A nanobody against the Leptospira head-tail adaptor protein

An aspartate stood out at this site on the Leptospira head-tail adaptor protein: the starting nanobody met it with backbone hydrogen bonds, close packing and a salt bridge. None of these binders was made or assayed; structures and outcomes alike are predictions.

Target sequence: MILSSLAQSLLPHRKNVSLFVKGPKAKDDNGEWHDSIAVRHDLIWPTTSVSSRQFQLSADGDYTTEDRNFFQLITEESLFDIKQGDEFLYKTTYFVVKDIKDMTEEAGYLRYVCKKKIPQTPPRTS

Starting nanobody: QVQLVESGGGLVQAGGSLRLSCAASGLTVSDYAMGWFRQAPGKEREFVAAILRAGITRYADSVKGRFTISRDNSKNTQYLQMNSLKPEDTAVYYCAASVYGLKKWHEGVDYWGQGTQVTVSS

Predicted starting complex, target first:
């Protein structure tokens, strides 16, 4: 599959990132509810800071340059089921997915717009 | 107990249409990545379509533009509308559900249906 020029422009921005996909809350065999368990995926995906241009164009208006975009190129073979509330780790900082821009047909990627997580508590994985 | 039950398969002539249904019990379809895979005789089971929790849909290149995946949360059912069918679409079609996402190579599927046969005659 040939990437669009927009998607190709993201290739230099590929970094080691970790994706945490959260499962549903569930009852155990004792009938007790458990918090969502996340599955961690270590990936090499494009990521950029939210730019001041992107902030100025956002109707929601509260992003800063501490927030990040994470990109899933259409060349990714796994169909990760990412939704609001799922998380990314880049370097030592956790980010929470706030919006998903599906640009797969227009540009060849999904863009996950994420806010820096506050507080910086790792998601539960066990 | 999770169960996925497919229906709507059958014999259809090339160029025709079918709608497959997958009724779920023991899980809520809107909480899972839902999808369809198919397997022709002598071939590996291959990805056809998925609808993710956020409503994003994905399709195999071979079916894009002809097939449409959807779900009806009130009936706890997902659907695959198959138009412009070709003989190469002949296969057993399987409903799939995954907690964390689907893989193109059938890895990561947590629940499978029993399958429904689709046969497209030329």
């Amino acid at each position: 599959m040939i990437l669009s020029s927009l998607a190709q422009s993201l290739l230099p921005h590929r970094k080691n990132v970790s994706l945490f996909v959260k499962g549903p809350k569930a009852k155990d065999d004792n009938g007790e509810w458990h918090d969502s368990i996340a599955v961690r995926h270590d990936l090499i995906w494009p990521t950029t800071s939210v730019s001041s241009r992107q902030f100025q164009l956002s109707a929601d208006g509260d992003y800063t340059t501490e927030d990040r975009n994470f990109f899933q190129l259409i060349t990714e073979e796994s169909l990760f089921d990412i939704k609001q509330g799922d998380e990314f780790l880049y370097k030592t900082t956790y980010f929470v997915v706030k919006d998903i821009k599906d640009m797969t047909e227009e540009a060849g990627y999904l863009r996950y717009v994420c806010k820096k997580k506050i507080p910086q508590t790792p998601p539960r994985t066990s | 107990q999770v169960q996925l039950v497919e229906s709507g398969g059958g014999l259809v002539q090339a160029g025709g249409s079918l709608r497959l249904s997958c009724a779920a019990s023991g899980l809520t379809v809107s909480d899972y990545a839902m999808g369809w895979f198919r397997q022709a005789p002598g071939k590996e089971r291959e990805f056809v379509a998925a609808i993710l929790r956020a409503g994003i849909t994905r399709y195999a290149d071979s079916v894009k533009g002809r097939f449409t995946i959807s779900r009806d949360n009130s009936k706890n059912t997902q659907y695959l509308q198959m138009n412009s069918l070709k003989p190469e679409d002949t296969a057993v079609y399987y409903c799939a559900a995954s907690v964390y996402g689907l893989k193109k190579w059938h890895e990561g599927v947590d629940y499978w249906g029993q399958g429904t046969q689709v046969t497209v005659s030329s």

Numbering runs sequentially along each chain, with no antibody scheme. The aspartate, target D81, was held by binder A33 in CDR1 and L52 and R53 in CDR2. CDR3 lay against target V21 to P24 and reached across to target L79. Each variant was compared with the incumbent, the best design up to that point.

1. R53Y replaced the CDR2 arginine that formed salt bridges with target D81 and D86, hydrogen-bonded to the K22 and D81 backbones and lay against K83. For binding to the target, the swap was predicted to be very harmful. No reliable pose emerged, probably because tyrosine cannot supply the charge pairing that those aspartates invite.

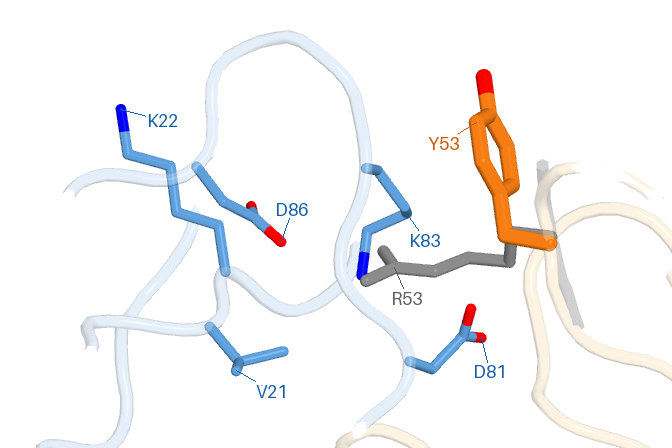
R53Y near target K22, D81, K83 and D86, with the old side chain gray, the new one orange and target residues blue. In every panel, a dashed line is a polar contact in that particular model; the discussion ignores those that don't recur across predictions.

2. A54V enlarged a CDR2 alanine that only grazed target D81, I82 and I100. What it produced in the model was weaker binding. Valine rested against target K83, while binder V99 picked up target G23 and binder L102 stopped packing against target L79. The branched side chain may have nudged the loops out of place.

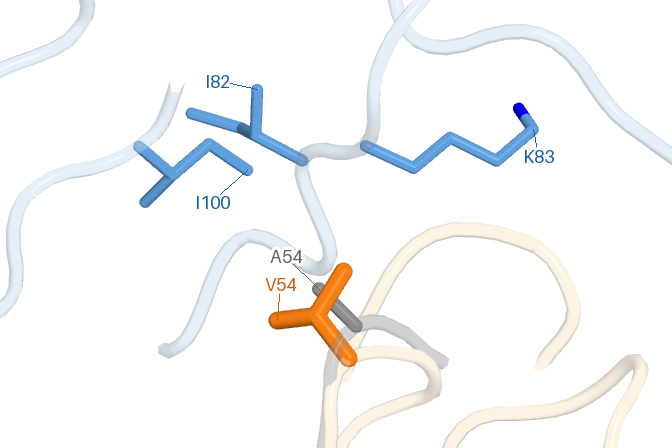
A54V with target I82, K83 and I100.

3. L52G/R53D changed both the leucine resting on target D81 and the arginine paired with D81 and D86. From what the model said, the pair likely diminished binding severely. The nanobody could not be placed with confidence. An acid facing acids should be repelled, though removing the leucine side chain may also have contributed.

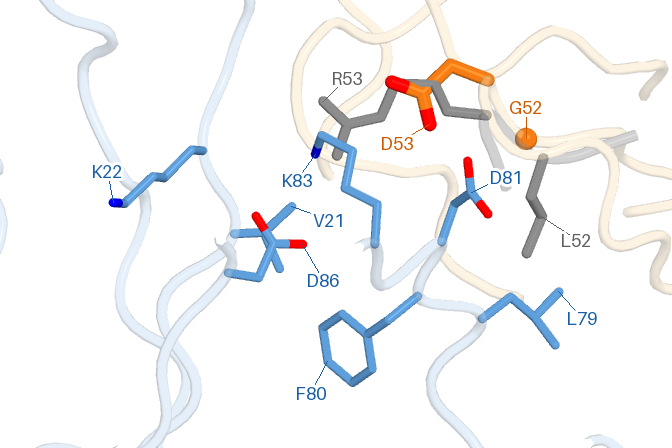
L52G/R53D with target F80, D81, K83 and D86.

4. A33Q lengthened the CDR1 alanine that sat against target D81 and hydrogen-bonded to it through the main chain. For predicted binding, this was harmful. Glutamine kept those contacts and added a hydrogen bond to the target L79 backbone, so the contacts do not explain the loss. Confining a long polar side chain may have cost more than the bond returned.

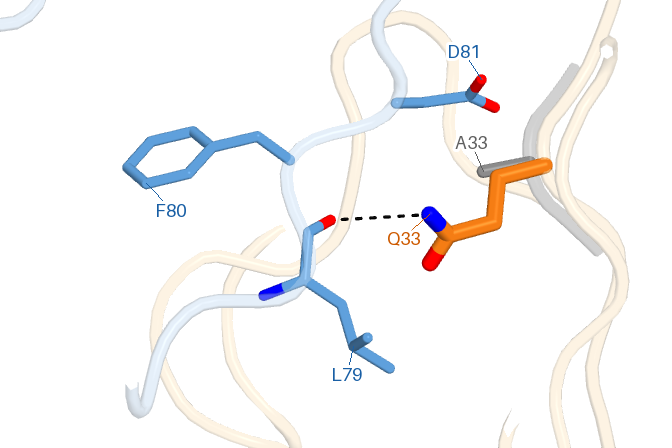
A33Q with target L79, F80 and D81.

5. R53L/V99I/Y100H/W105G altered the salt-bridging arginine along with CDR3. There, V99 touched target P24, Y100 covered target V21 to G23 and V39, and W105 had no lasting contact. The computed result was much weaker binding, without a dependable pose. Losing the arginine's charge was a plausible cause, although the swaps cannot be separated.

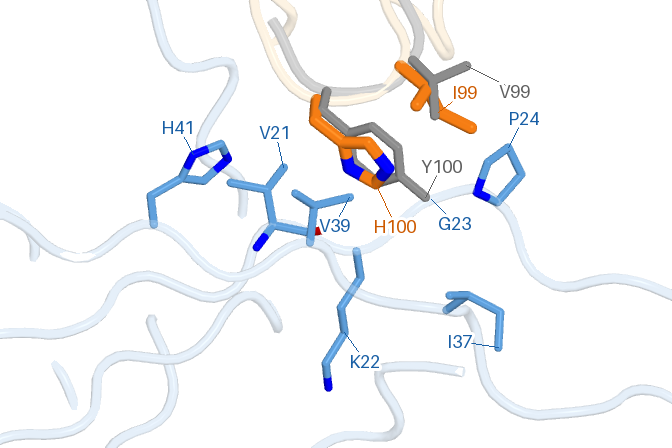
V99I/Y100H with target V21 to P24, I37 and V39.

6. I56L/Y100F reshaped a CDR2 isoleucine lying on target L110 and removed the hydroxyl from the tyrosine bonded to the target I37 backbone. The model suggested that the pair reduced binding. Leucine touched target D102 instead, and phenylalanine kept target K22, G23 and V39 but lost V21 and the I37 bond. Either change could have been responsible.

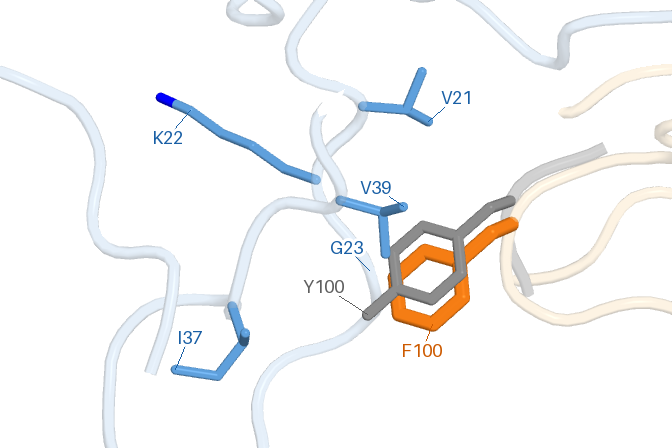
Y100F with target V21, K22, G23, I37 and V39.

7. A33V/L52F/V99I/L102M changed A33 and L52, both against target D81, together with V99 on target P24 and L102 on target L79. The set was predicted to be very damaging to binding and gave no trustworthy pose. Crowding around D81 by the larger valine and phenylalanine is one reasonable guess.

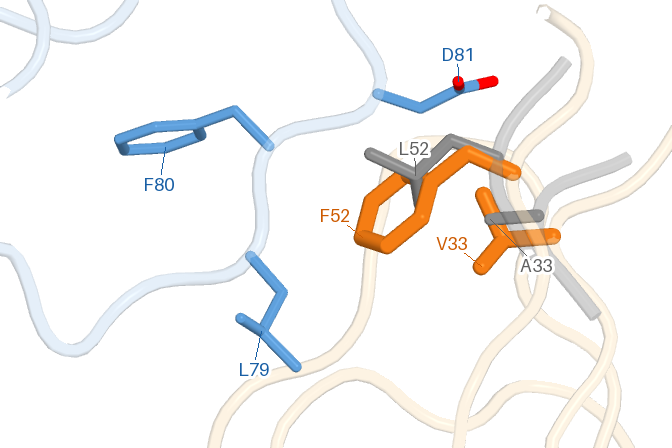
A33V/L52F with target L79, F80 and D81.

8. Y100P replaced the CDR3 tyrosine that covered target V21 to G23 and V39 and bonded to I37. What it produced was tighter predicted binding, and this variant became the incumbent. Proline sat on target G23 and P24. Binder D31 now touched target P24, binder A54 reached target K83, and binder G101 made a backbone-to-backbone bond with target D81, while binder L102 let go of target L79. Proline may have restrained the loop in a better-fitting shape; the I37 bond was evidently dispensable.

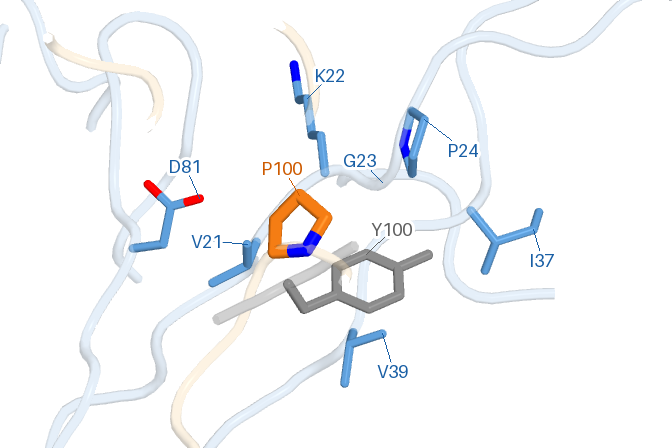
Y100P with target V21 to P24, I37, V39 and D81.

9. D31R reversed the charge of the CDR1 residue lying on target P24. According to the model, it likely diminished binding greatly. Arginine kept P24 and added packing and a hydrogen bond to the backbone at target K25, but binder A54 lost target K83 and binder G101 lost its bond to target D81. A positive charge beside a lysine may have disturbed the wider fit.

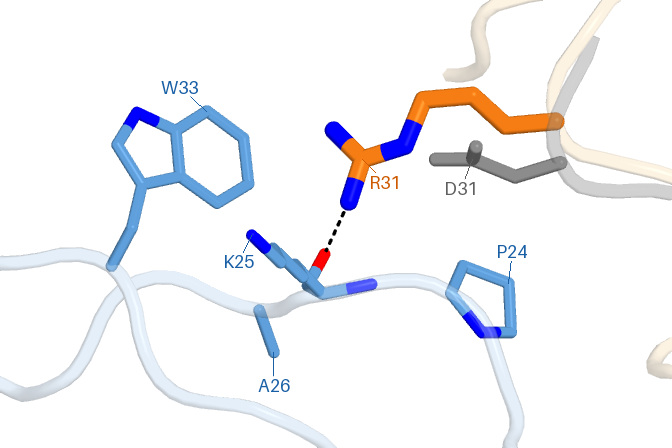
D31R with target P24, K25, A26 and W33.

10. D31Y/R53W/A54D/S98I changed the residues touching target P24, D81 and K83, respectively, and a CDR3 serine that just brushed target L79. For modelled binding, the combination was very harmful. No convincing pose was found, perhaps because CDR2 lost its cation and gained an acid near the target's aspartates.

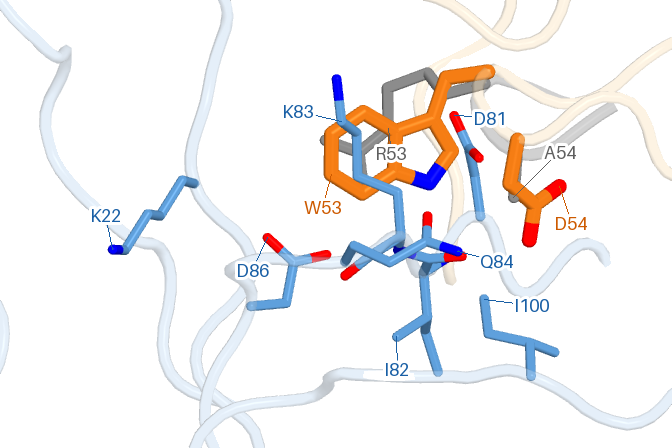
R53W/A54D laid onto the earlier design's pose, with target K22, D81, K83 and D86.

11. L52R put an arginine in place of the CDR2 leucine against target D81. It produced far weaker computed binding. The arginine still touched D81 and bonded to the target F80 backbone, and binder R58 gained a salt bridge with target D102, but the bond from binder G101 to target D81 disappeared. These contacts hardly explain so large a drop; a long, charged side chain may be difficult to bury beside binder R53.

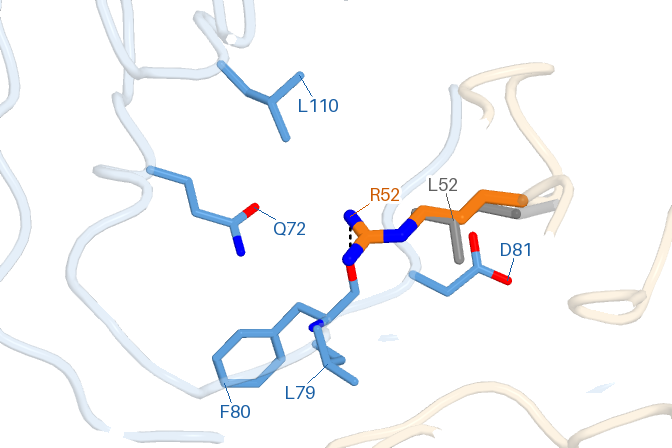
L52R with target L79, F80, D81 and L110.

12. Y32L/L52I/S98T/P100R altered Y32 on target P24, L52 on target D81, S98 at the fringe of target L79 and P100 on target G23 and P24. By the model's account, binding likely fell sharply, and the pose was left uncertain. Giving up both rings around P24 could have loosened that patch, but no swap was isolated.

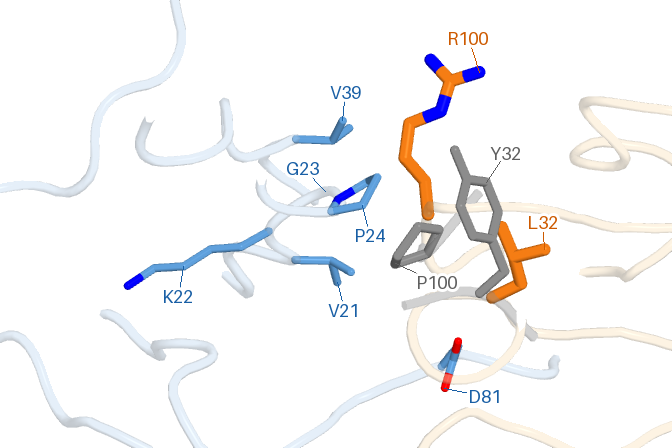
Y32L/P100R with target V21 to P24, V39 and D81.

13. A54R replaced the alanine now resting against target K83. The swap was predicted to be very harmful to binding, and no secure pose remained. Since valine also did poorly here, limited room seems likely, possibly compounded by repulsion from the lysine.

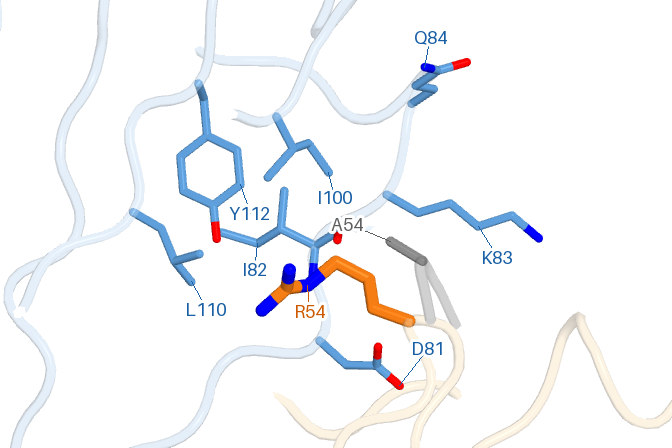
A54R with target D81, I82, K83 and I100.

14. A54S/V99F/G101T/H106E changed A54 beside target K83, G101 with its backbone bond to target D81, and V99 and H106, neither of which held a persistent contact in the incumbent. The result was tighter predicted binding, and all four swaps were carried forward. Phenylalanine spread across target V21 to P24, threonine lay on target L79 and F80, serine kept K83, and glutamate found no steady partner. Binder R58 engaged target D102 and T104. In exchange, binder P100, L102 and K103 lost contacts with target P24, F80 and L79, respectively. The added CDR3 packing plausibly helped, but the credit belongs to the set.

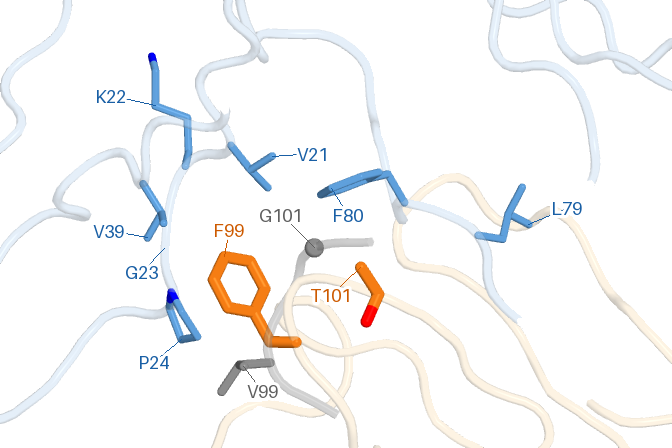
V99F/G101T, with the old binder laid onto the new pose, beside target V21 to P24, L79 and F80.

15. S30D/E107S changed a CDR1 serine that skimmed target K83 and a CDR3 glutamate with no stable contact. From what the model said, the pair likely enhanced binding, and it was kept. Aspartate still only skimmed K83 and serine gained no partner, so the contacts do not explain the improvement. Longer-range electrostatics may have played a part.

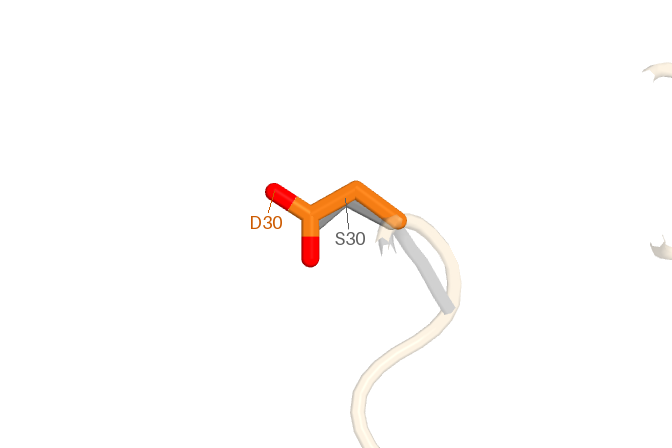
S30D, with no target residue close enough to be drawn.

The best design carried S30D/A54S/V99F/Y100P/G101T/H106E/E107S. It was predicted to bind far better than the starting nanobody, with a confidently modelled interface.

Final nanobody: QVQLVESGGGLVQAGGSLRLSCAASGLTVDDYAMGWFRQAPGKEREFVAAILRSGITRYADSVKGRFTISRDNSKNTQYLQMNSLKPEDTAVYYCAASFPTLKKWESGVDYWGQGTQVTVSS

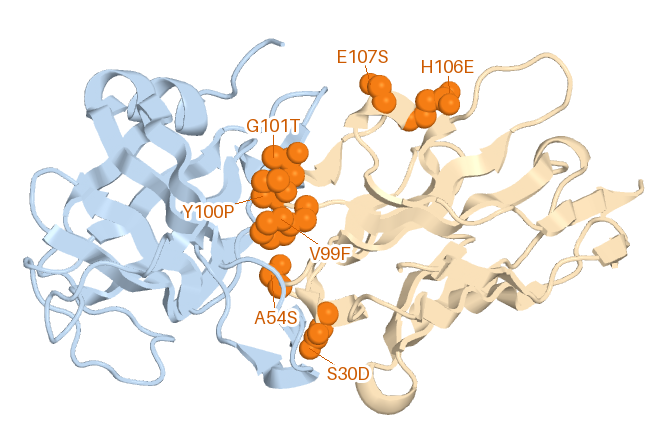
The final complex, with the target pale blue, the binder pale orange and side chains that differ from the start as orange spheres.

The predictions favored a binder built around target D81. That meant arginine at binder position 53 to pair with D81 and D86, alanine at 33, leucine at 52, and a small residue, alanine or serine, at 54. Against target V21 to P24, they favored keeping binder D31 and Y32, with proline at 100 and, as part of a group of swaps, phenylalanine at 99. In the final model, binder P100 and L102 made backbone bonds to target D81 and L79, and binder T101 covered target L79 and F80. Binder R58 and framework K64 added salt bridges to target D102 and E105.

The predictions disfavored replacing binder R53, adding much bulk at 33 or 54, and placing arginine at 31, 52 or 54. Extra hydrogen bonds from longer side chains were no guarantee of tighter predicted binding: the site seemed to prefer compact residues around one well-placed arginine.